Student: The target is the signal recognition particle 19 kDa protein from Methanopyri: MAETPTVKLKGKDRIVVWPAYFDADRSRSEGRKVPKRLAVRNPRLTELRHIAEKLGLNPKVQRDKRYPKRWWDDKGRLIVDKVESKRKTLLMIAEKLKERRES

The starting nanobody, numbered sequentially, is: DVQLVESGGGVVQPGGSLRLSCVASGYTVSIFSHGWYRQAPGKEREKVAHIYLNGSTDYADSAKGRFTISRDESKNTVYLQMNSLRPEDTAAYYCRALDYDTGRTYWGQGTLVTVSS

Predicted structure:
């Protein structure tokens, strides 16, 4: 069994990733940051974490602790490693998210 | 303009190997993601392998351990090395590129792989 090499981008910037960035039901002014054809309905924080892990982006989940009883509201964000730019990193995530949803 | 040209398909016996090539023009392969897809007669096109900007790869379960996607920036080419080929691998194989700047997807015209005894 081959271990996946850890490509650490030591000293590289990290970026904030919000689920709204990928939400097909939002306009860009409402927070979507990827093209609609790469967006999905109701993107979930846990789904995005899994995808970022598979992409080797070392995700860290930051949930909104002020609202612990809002079980229906998947509020929170990820912190992930940046790959060249925030836009390219978001598009990598969007590509894998869209593929997973359509499989 | 962006163009993708596949080659390397052919007829091979079960257990054999082929290396598919996808030569890109109009962009540098290091700035797009790439994948190989296949479509057998009467079936939907399915992902075989994918390579992301940072070098991370994905493989379909049917391809794991047998196929390897790679890219060579000096030749502006994406490869699919296919080993231990089976009759079920018979399909048209397509190269796909995603432009991270626009989100647009580009496809090649395909190359035919036939695995038969």

Tutor: All structures and binding outcomes here come from computation, not measurement.

Student: Binder L98, in CDR3, rests against target E95. Does L98->I move binding up, down, or leave it flat?

Tutor: Down, by prediction, so the start remains our reference. No reliable pose emerges, leaving the cause uncertain, though branching nearer the backbone may fit poorly here.

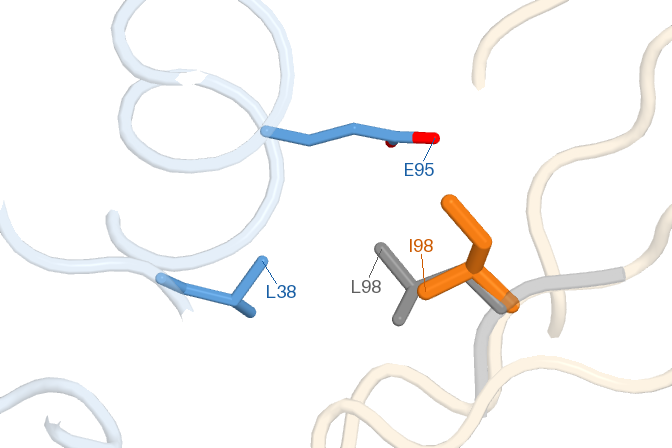
L98->I near target L38 and E95, with the old side chain gray, the new one orange and target residues blue. In every panel, a dashed line is a polar contact in that particular model; a bond that most other predictions lack is treated as absent in the text.

Student: In CDR2, L53 touches target V83, K88 and M92, while CDR3's R96 forms a salt bridge with target E95. Where does L53->F with R96->H stand?

Tutor: Behind the reference in predicted binding, again without a trustworthy pose. The bulkier ring or the loss of a dependable positive charge could be responsible.

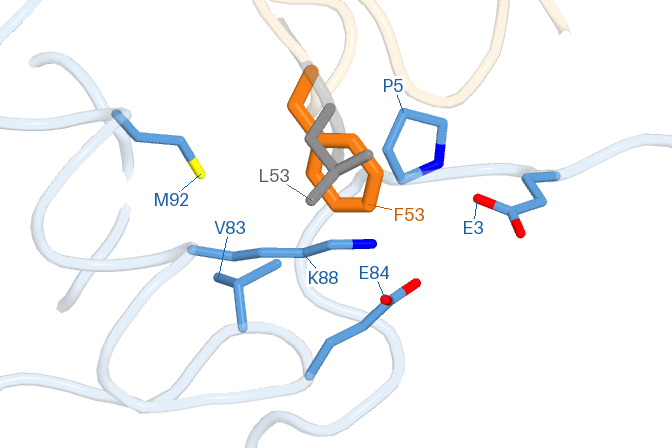
L53->F near target V83, E84, K88 and M92.

Student: CDR2's S56 hydrogen-bonds to the backbone of target L55. Does S56->V retain less affinity than the reference?

Tutor: No, it is predicted to hold more, and becomes the reference. Valine packs against L55, suggesting that nonpolar contact is worth more here than serine's hydrogen bond.

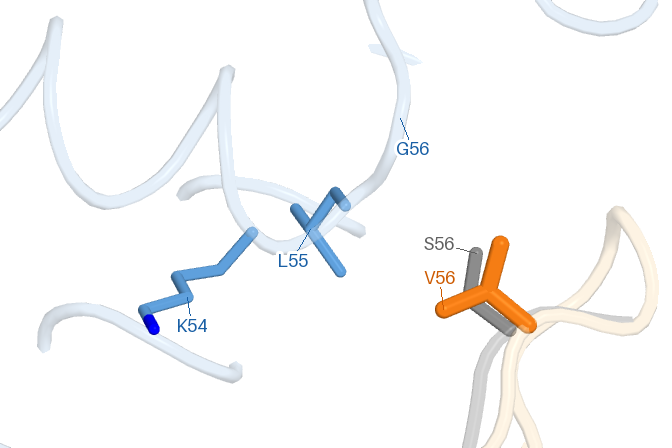
S56->V near target K54, L55 and G56.

Student: CDR1's I31 grazes target K88, and CDR3's G103 grazes target R37 and L38. Is binding up, down, or flat with I31->S and G103->L?

Tutor: Up in the model, and both carry forward. S31 makes no lasting contact, while L103 lies against target P35 and L91 and forms a backbone hydrogen bond with R37. Binder Y100 and D101 also gain contacts with K88. Covering the nonpolar patch plausibly helps, but this design cannot divide the credit.

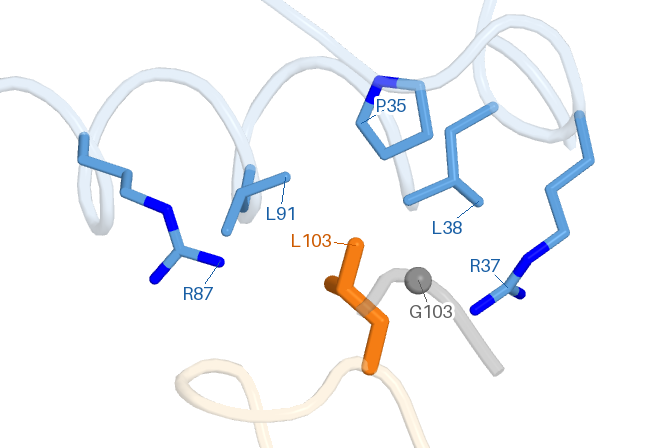
G103->L near target P35, R37, L38 and L91.

Student: L53 now touches target V83, E84, K88 and M92. Where does L53->I stand against the reference?

Tutor: Ahead, computationally, so we keep it. Isoleucine holds those contacts except E84, and binder D101 loses its salt bridge to target K88. The contacts don't explain the gain.

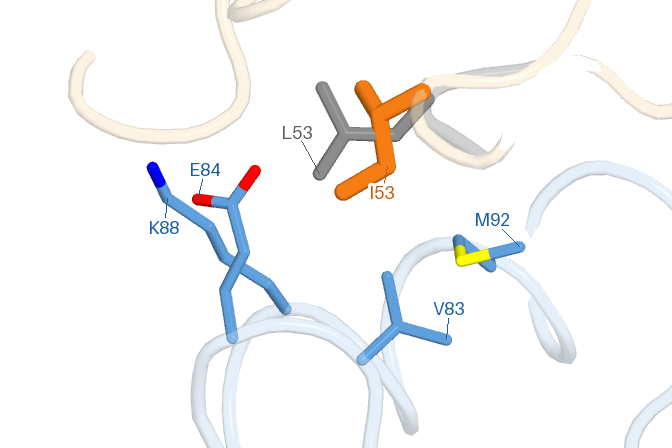
L53->I near target V83, E84, K88 and M92.

Student: CDR1's S33 and CDR2's H50 both hydrogen-bond to target E95. Does S33->K with H50->N retain less affinity?

Tutor: No, predicted affinity is about the same, and the reference stays. K33 forms a salt bridge with E95, while N50 only brushes target E99. Binder Y52 and N54 lose some packing, so gains and losses may cancel.

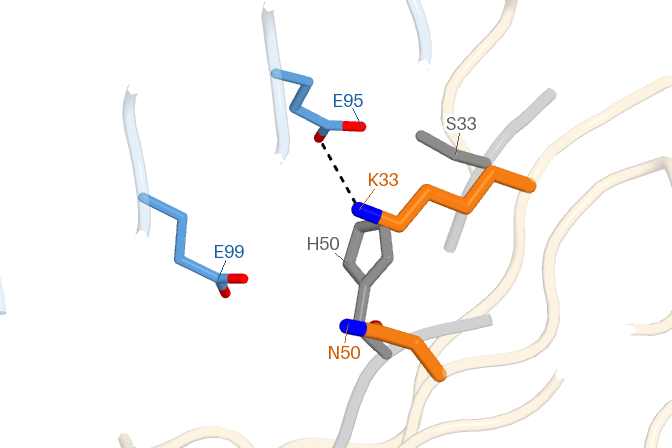
S33->K and H50->N near target E95 and E99.

Student: CDR2's Y52 lies against target L55, E95 and K96. Up, down, or flat for Y52->T?

Tutor: Sharply down, the model says. Threonine touches only target M92, and binder S33 and H50 lose their hydrogen bonds to E95. The large ring probably both covers this surface and keeps its neighbours positioned.

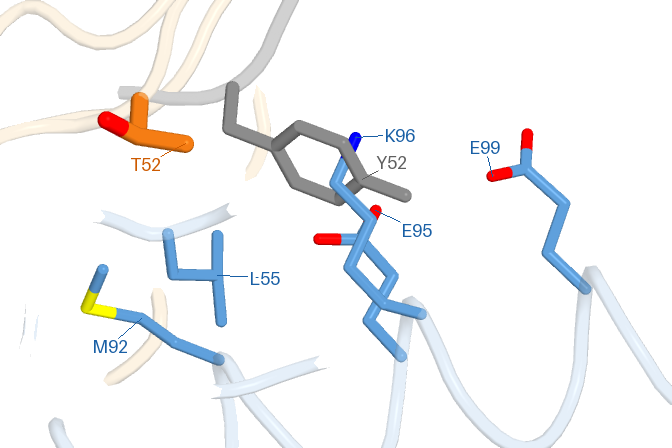
Y52->T near target L55, M92, E95 and K96.

Student: Binder Y100 packs against target K88, L91 and M92, and hydrogen-bonds to E95 and, through its backbone, R87. L103 covers target P35 and L91. Where does Y100->V with L103->R land?

Tutor: Far behind the reference in the prediction, with no dependable pose. Valine lacks tyrosine's reach and hydroxyl, and arginine brings charge to a nonpolar patch near target R37. Either could hurt.

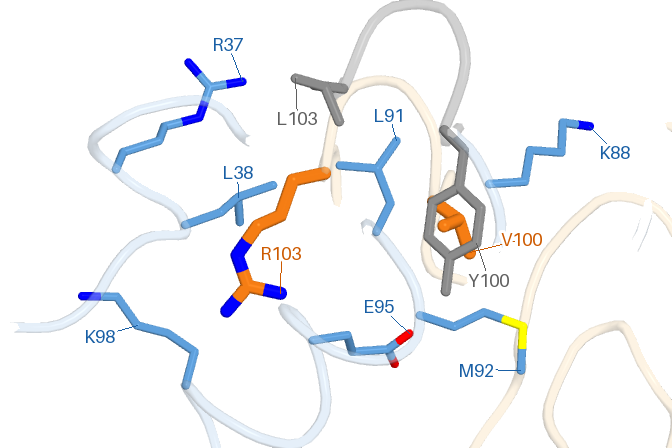
Y100->V and L103->R near target R37, K88, L91, M92 and E95.

Student: I53 sits against target V83, K88 and M92. Does I53->K retain less affinity?

Tutor: Yes, less is predicted. Lysine pairs with target E84, but leaves V83 and sits near the like charge of K88. Binder R96 also loses its bridge to target E95. This spot seems better suited to a nonpolar side chain.

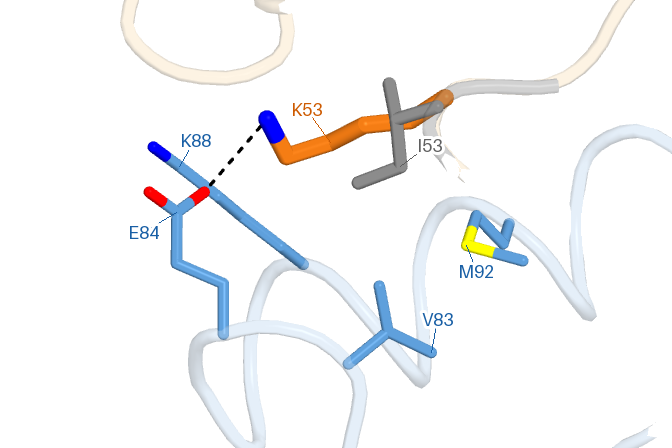
I53->K near target V83, E84, K88 and M92.

Student: CDR1's F32 has no stable contact with the target. Up, down, or flat for F32->A?

Tutor: Up, as computed, making this the new reference. Alanine makes no stable contact either, while binder D101 switches its salt bridge from target R87 to K88. Any effect is presumably indirect, since that bridge also appears in designs that don't improve.

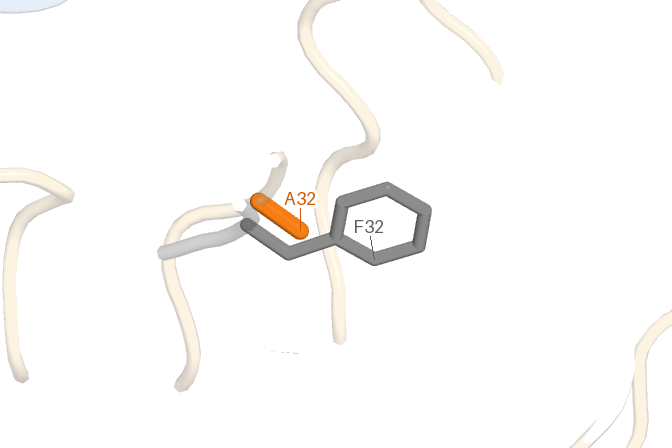
F32->A, with no target residue close enough to be drawn.

Student: L103 covers target P35 and L91, with a backbone hydrogen bond to R37. Where does going back with L103->G stand?

Tutor: Behind the reference in modelled binding. Glycine keeps the hydrogen bond but loses the packing. This isolates position 103 and suggests that the leucine side chain contributed to the earlier paired gain.

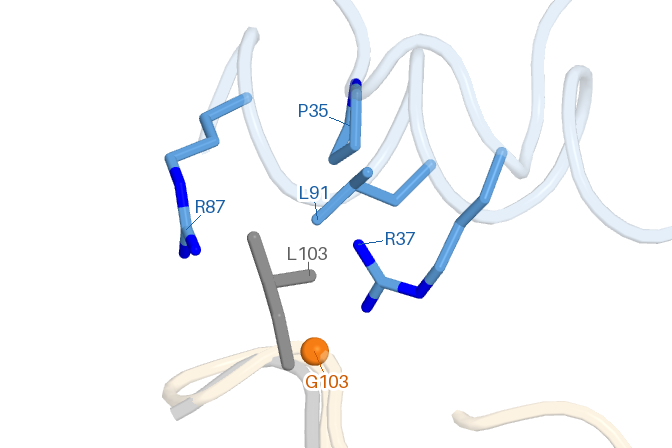
L103->G near target P35, R37 and L91.

Student: H50 hydrogen-bonds to target E95. Does H50->Y retain less affinity?

Tutor: No, it is expected to retain about as much, so H50 stays. Tyrosine hydrogen-bonds to E95 and packs against it, but binder Y52 and R96 lose their contacts there. It appears to trade one set of interactions for another.

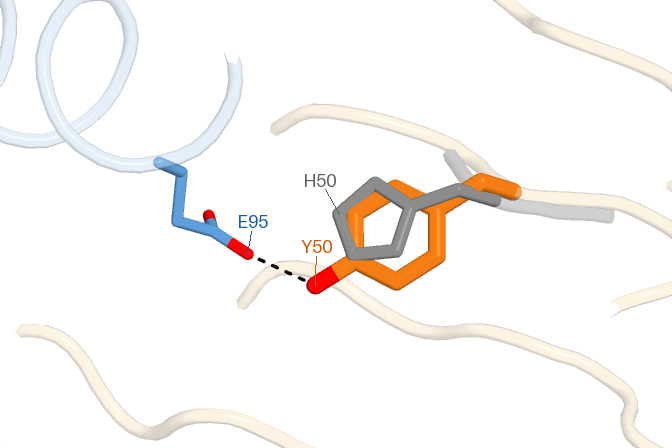
H50->Y near target E95.

Student: Besides H50's bond to target E95, there is D101's salt bridge to target K88. Up, down, or flat for H50->E with D101->W?

Tutor: Steeply down in the prediction, and the pose shifts. E50 pairs with target K96 but sits near negative E99, and both it and binder S33 lack their former bonds to E95. W101 gives up K88 to lean on target R87. An acid among acids is a plausible problem, though the tryptophan may share the blame.

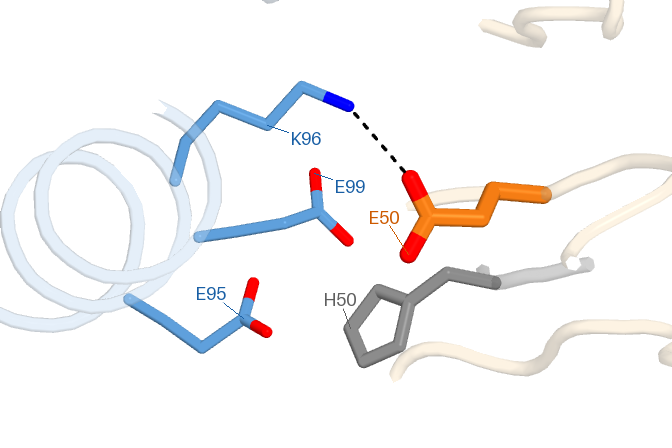
H50->E near target E95, K96 and E99.

Student: Where does L103->I stand, given leucine's contacts with target P35, L91 and R37?

Tutor: Level with the reference, by prediction, so leucine stays. Isoleucine preserves those contacts and adds packing against target R37 and L38. Either side chain seems to cover the patch adequately.

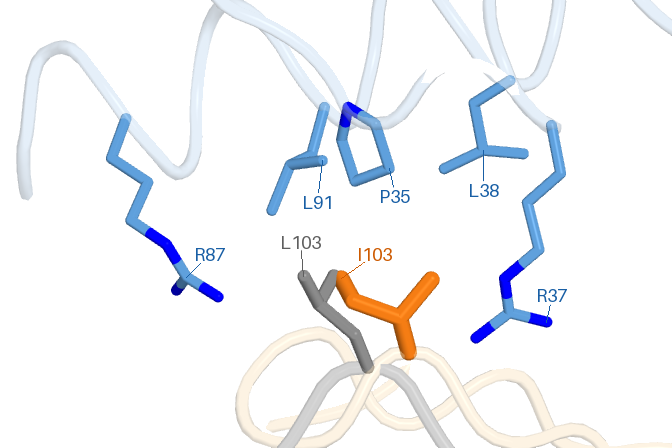
L103->I near target P35, R37, L38 and L91.

Student: Binder S33 hydrogen-bonds to target E95, and L98 rests against it. Does S33->I with L98->K retain less affinity?

Tutor: Yes, far less in the model. I33 touches target M92 instead, K98 sits near the positive target R37, and binder H50 and Y52 also let go of E95. Repulsion and the loss of E95's partners may both matter, but the replacements cannot be separated.

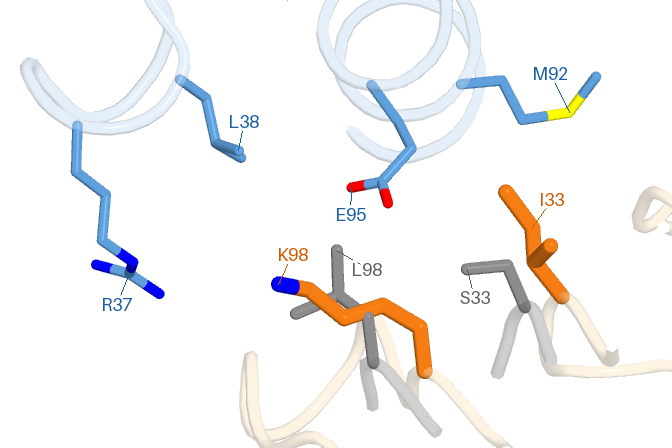
S33->I and L98->K near target R37, M92 and E95.

Student: CDR2's N54 hydrogen-bonds to the backbone of target L55 and touches V83 and M92. Up, down, or flat for N54->I?

Tutor: Predicted binding goes down. Isoleucine touches all three but cannot make that hydrogen bond. Unlike at binder position 56, packing apparently doesn't repay the loss, perhaps because this is the loop's remaining bond to the L55 backbone.

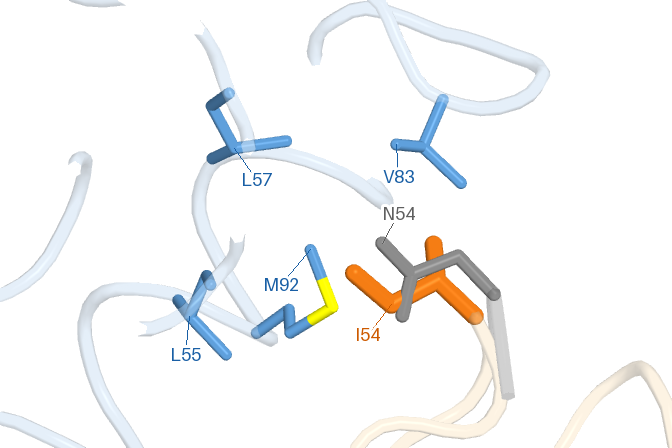
N54->I near target L55, V83 and M92.

Student: D101 forms a salt bridge with target K88. Where does D101->T stand?

Tutor: Level with the reference in computed binding, so D101 stays. Threonine loses the bridge, while its backbone hydrogen-bonds to target R87. That charge pair looks dispensable.

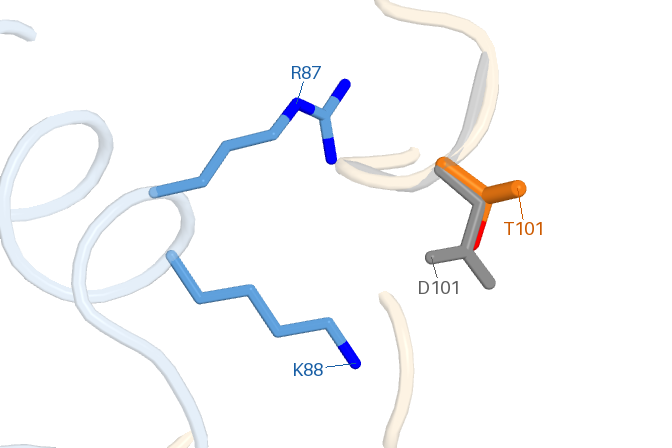
D101->T near target R87 and K88.

Student: Which design is best overall?

Tutor: The one carrying I31->S, F32->A, L53->I, S56->V and G103->L. It is predicted to bind far better than the start, with a confidently modelled interface: DVQLVESGGGVVQPGGSLRLSCVASGYTVSSASHGWYRQAPGKEREKVAHIYINGVTDYADSAKGRFTISRDESKNTVYLQMNSLRPEDTAAYYCRALDYDTLRTYWGQGTLVTVSS

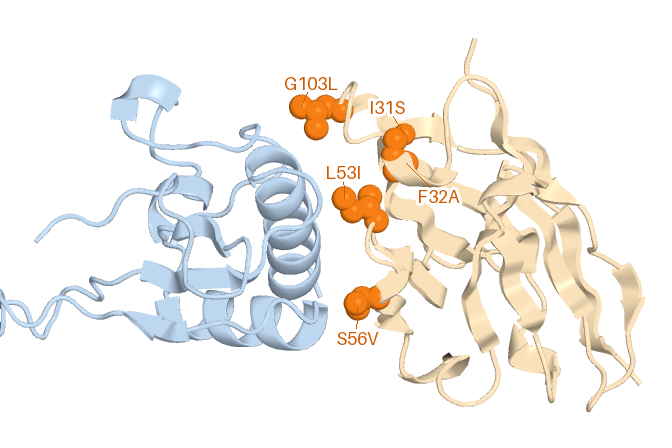
The final complex, with the target pale blue, the binder pale orange and side chains that differ from the start as orange spheres.

Student: What does this target want from a binder?

Tutor: The predictions favor polar partners around target E95, supplied by binder S33, H50, R96 and Y100, with L98 packed alongside. Tyrosine also serves at 50. They favor the large ring of Y52 across target L55, M92, E95 and K96. Y100 spans target K88, L91 and M92, though it is only changed as part of a pair.

Around that centre, they favor aliphatic side chains on the binder: isoleucine at 53 against target V83 and M92, valine at 56 against L55, and leucine or isoleucine at 103 against P35 and L91. Binder position 54 does better with asparagine's hydrogen bond and 32 with small alanine, while 101 can do without its charge.

They disfavor shrinking binder Y52 or L103, isoleucine at 54 or 98, and lysine at 53. Placing like charges near target E99 or R37 also looks risky, although that evidence comes from paired replacements.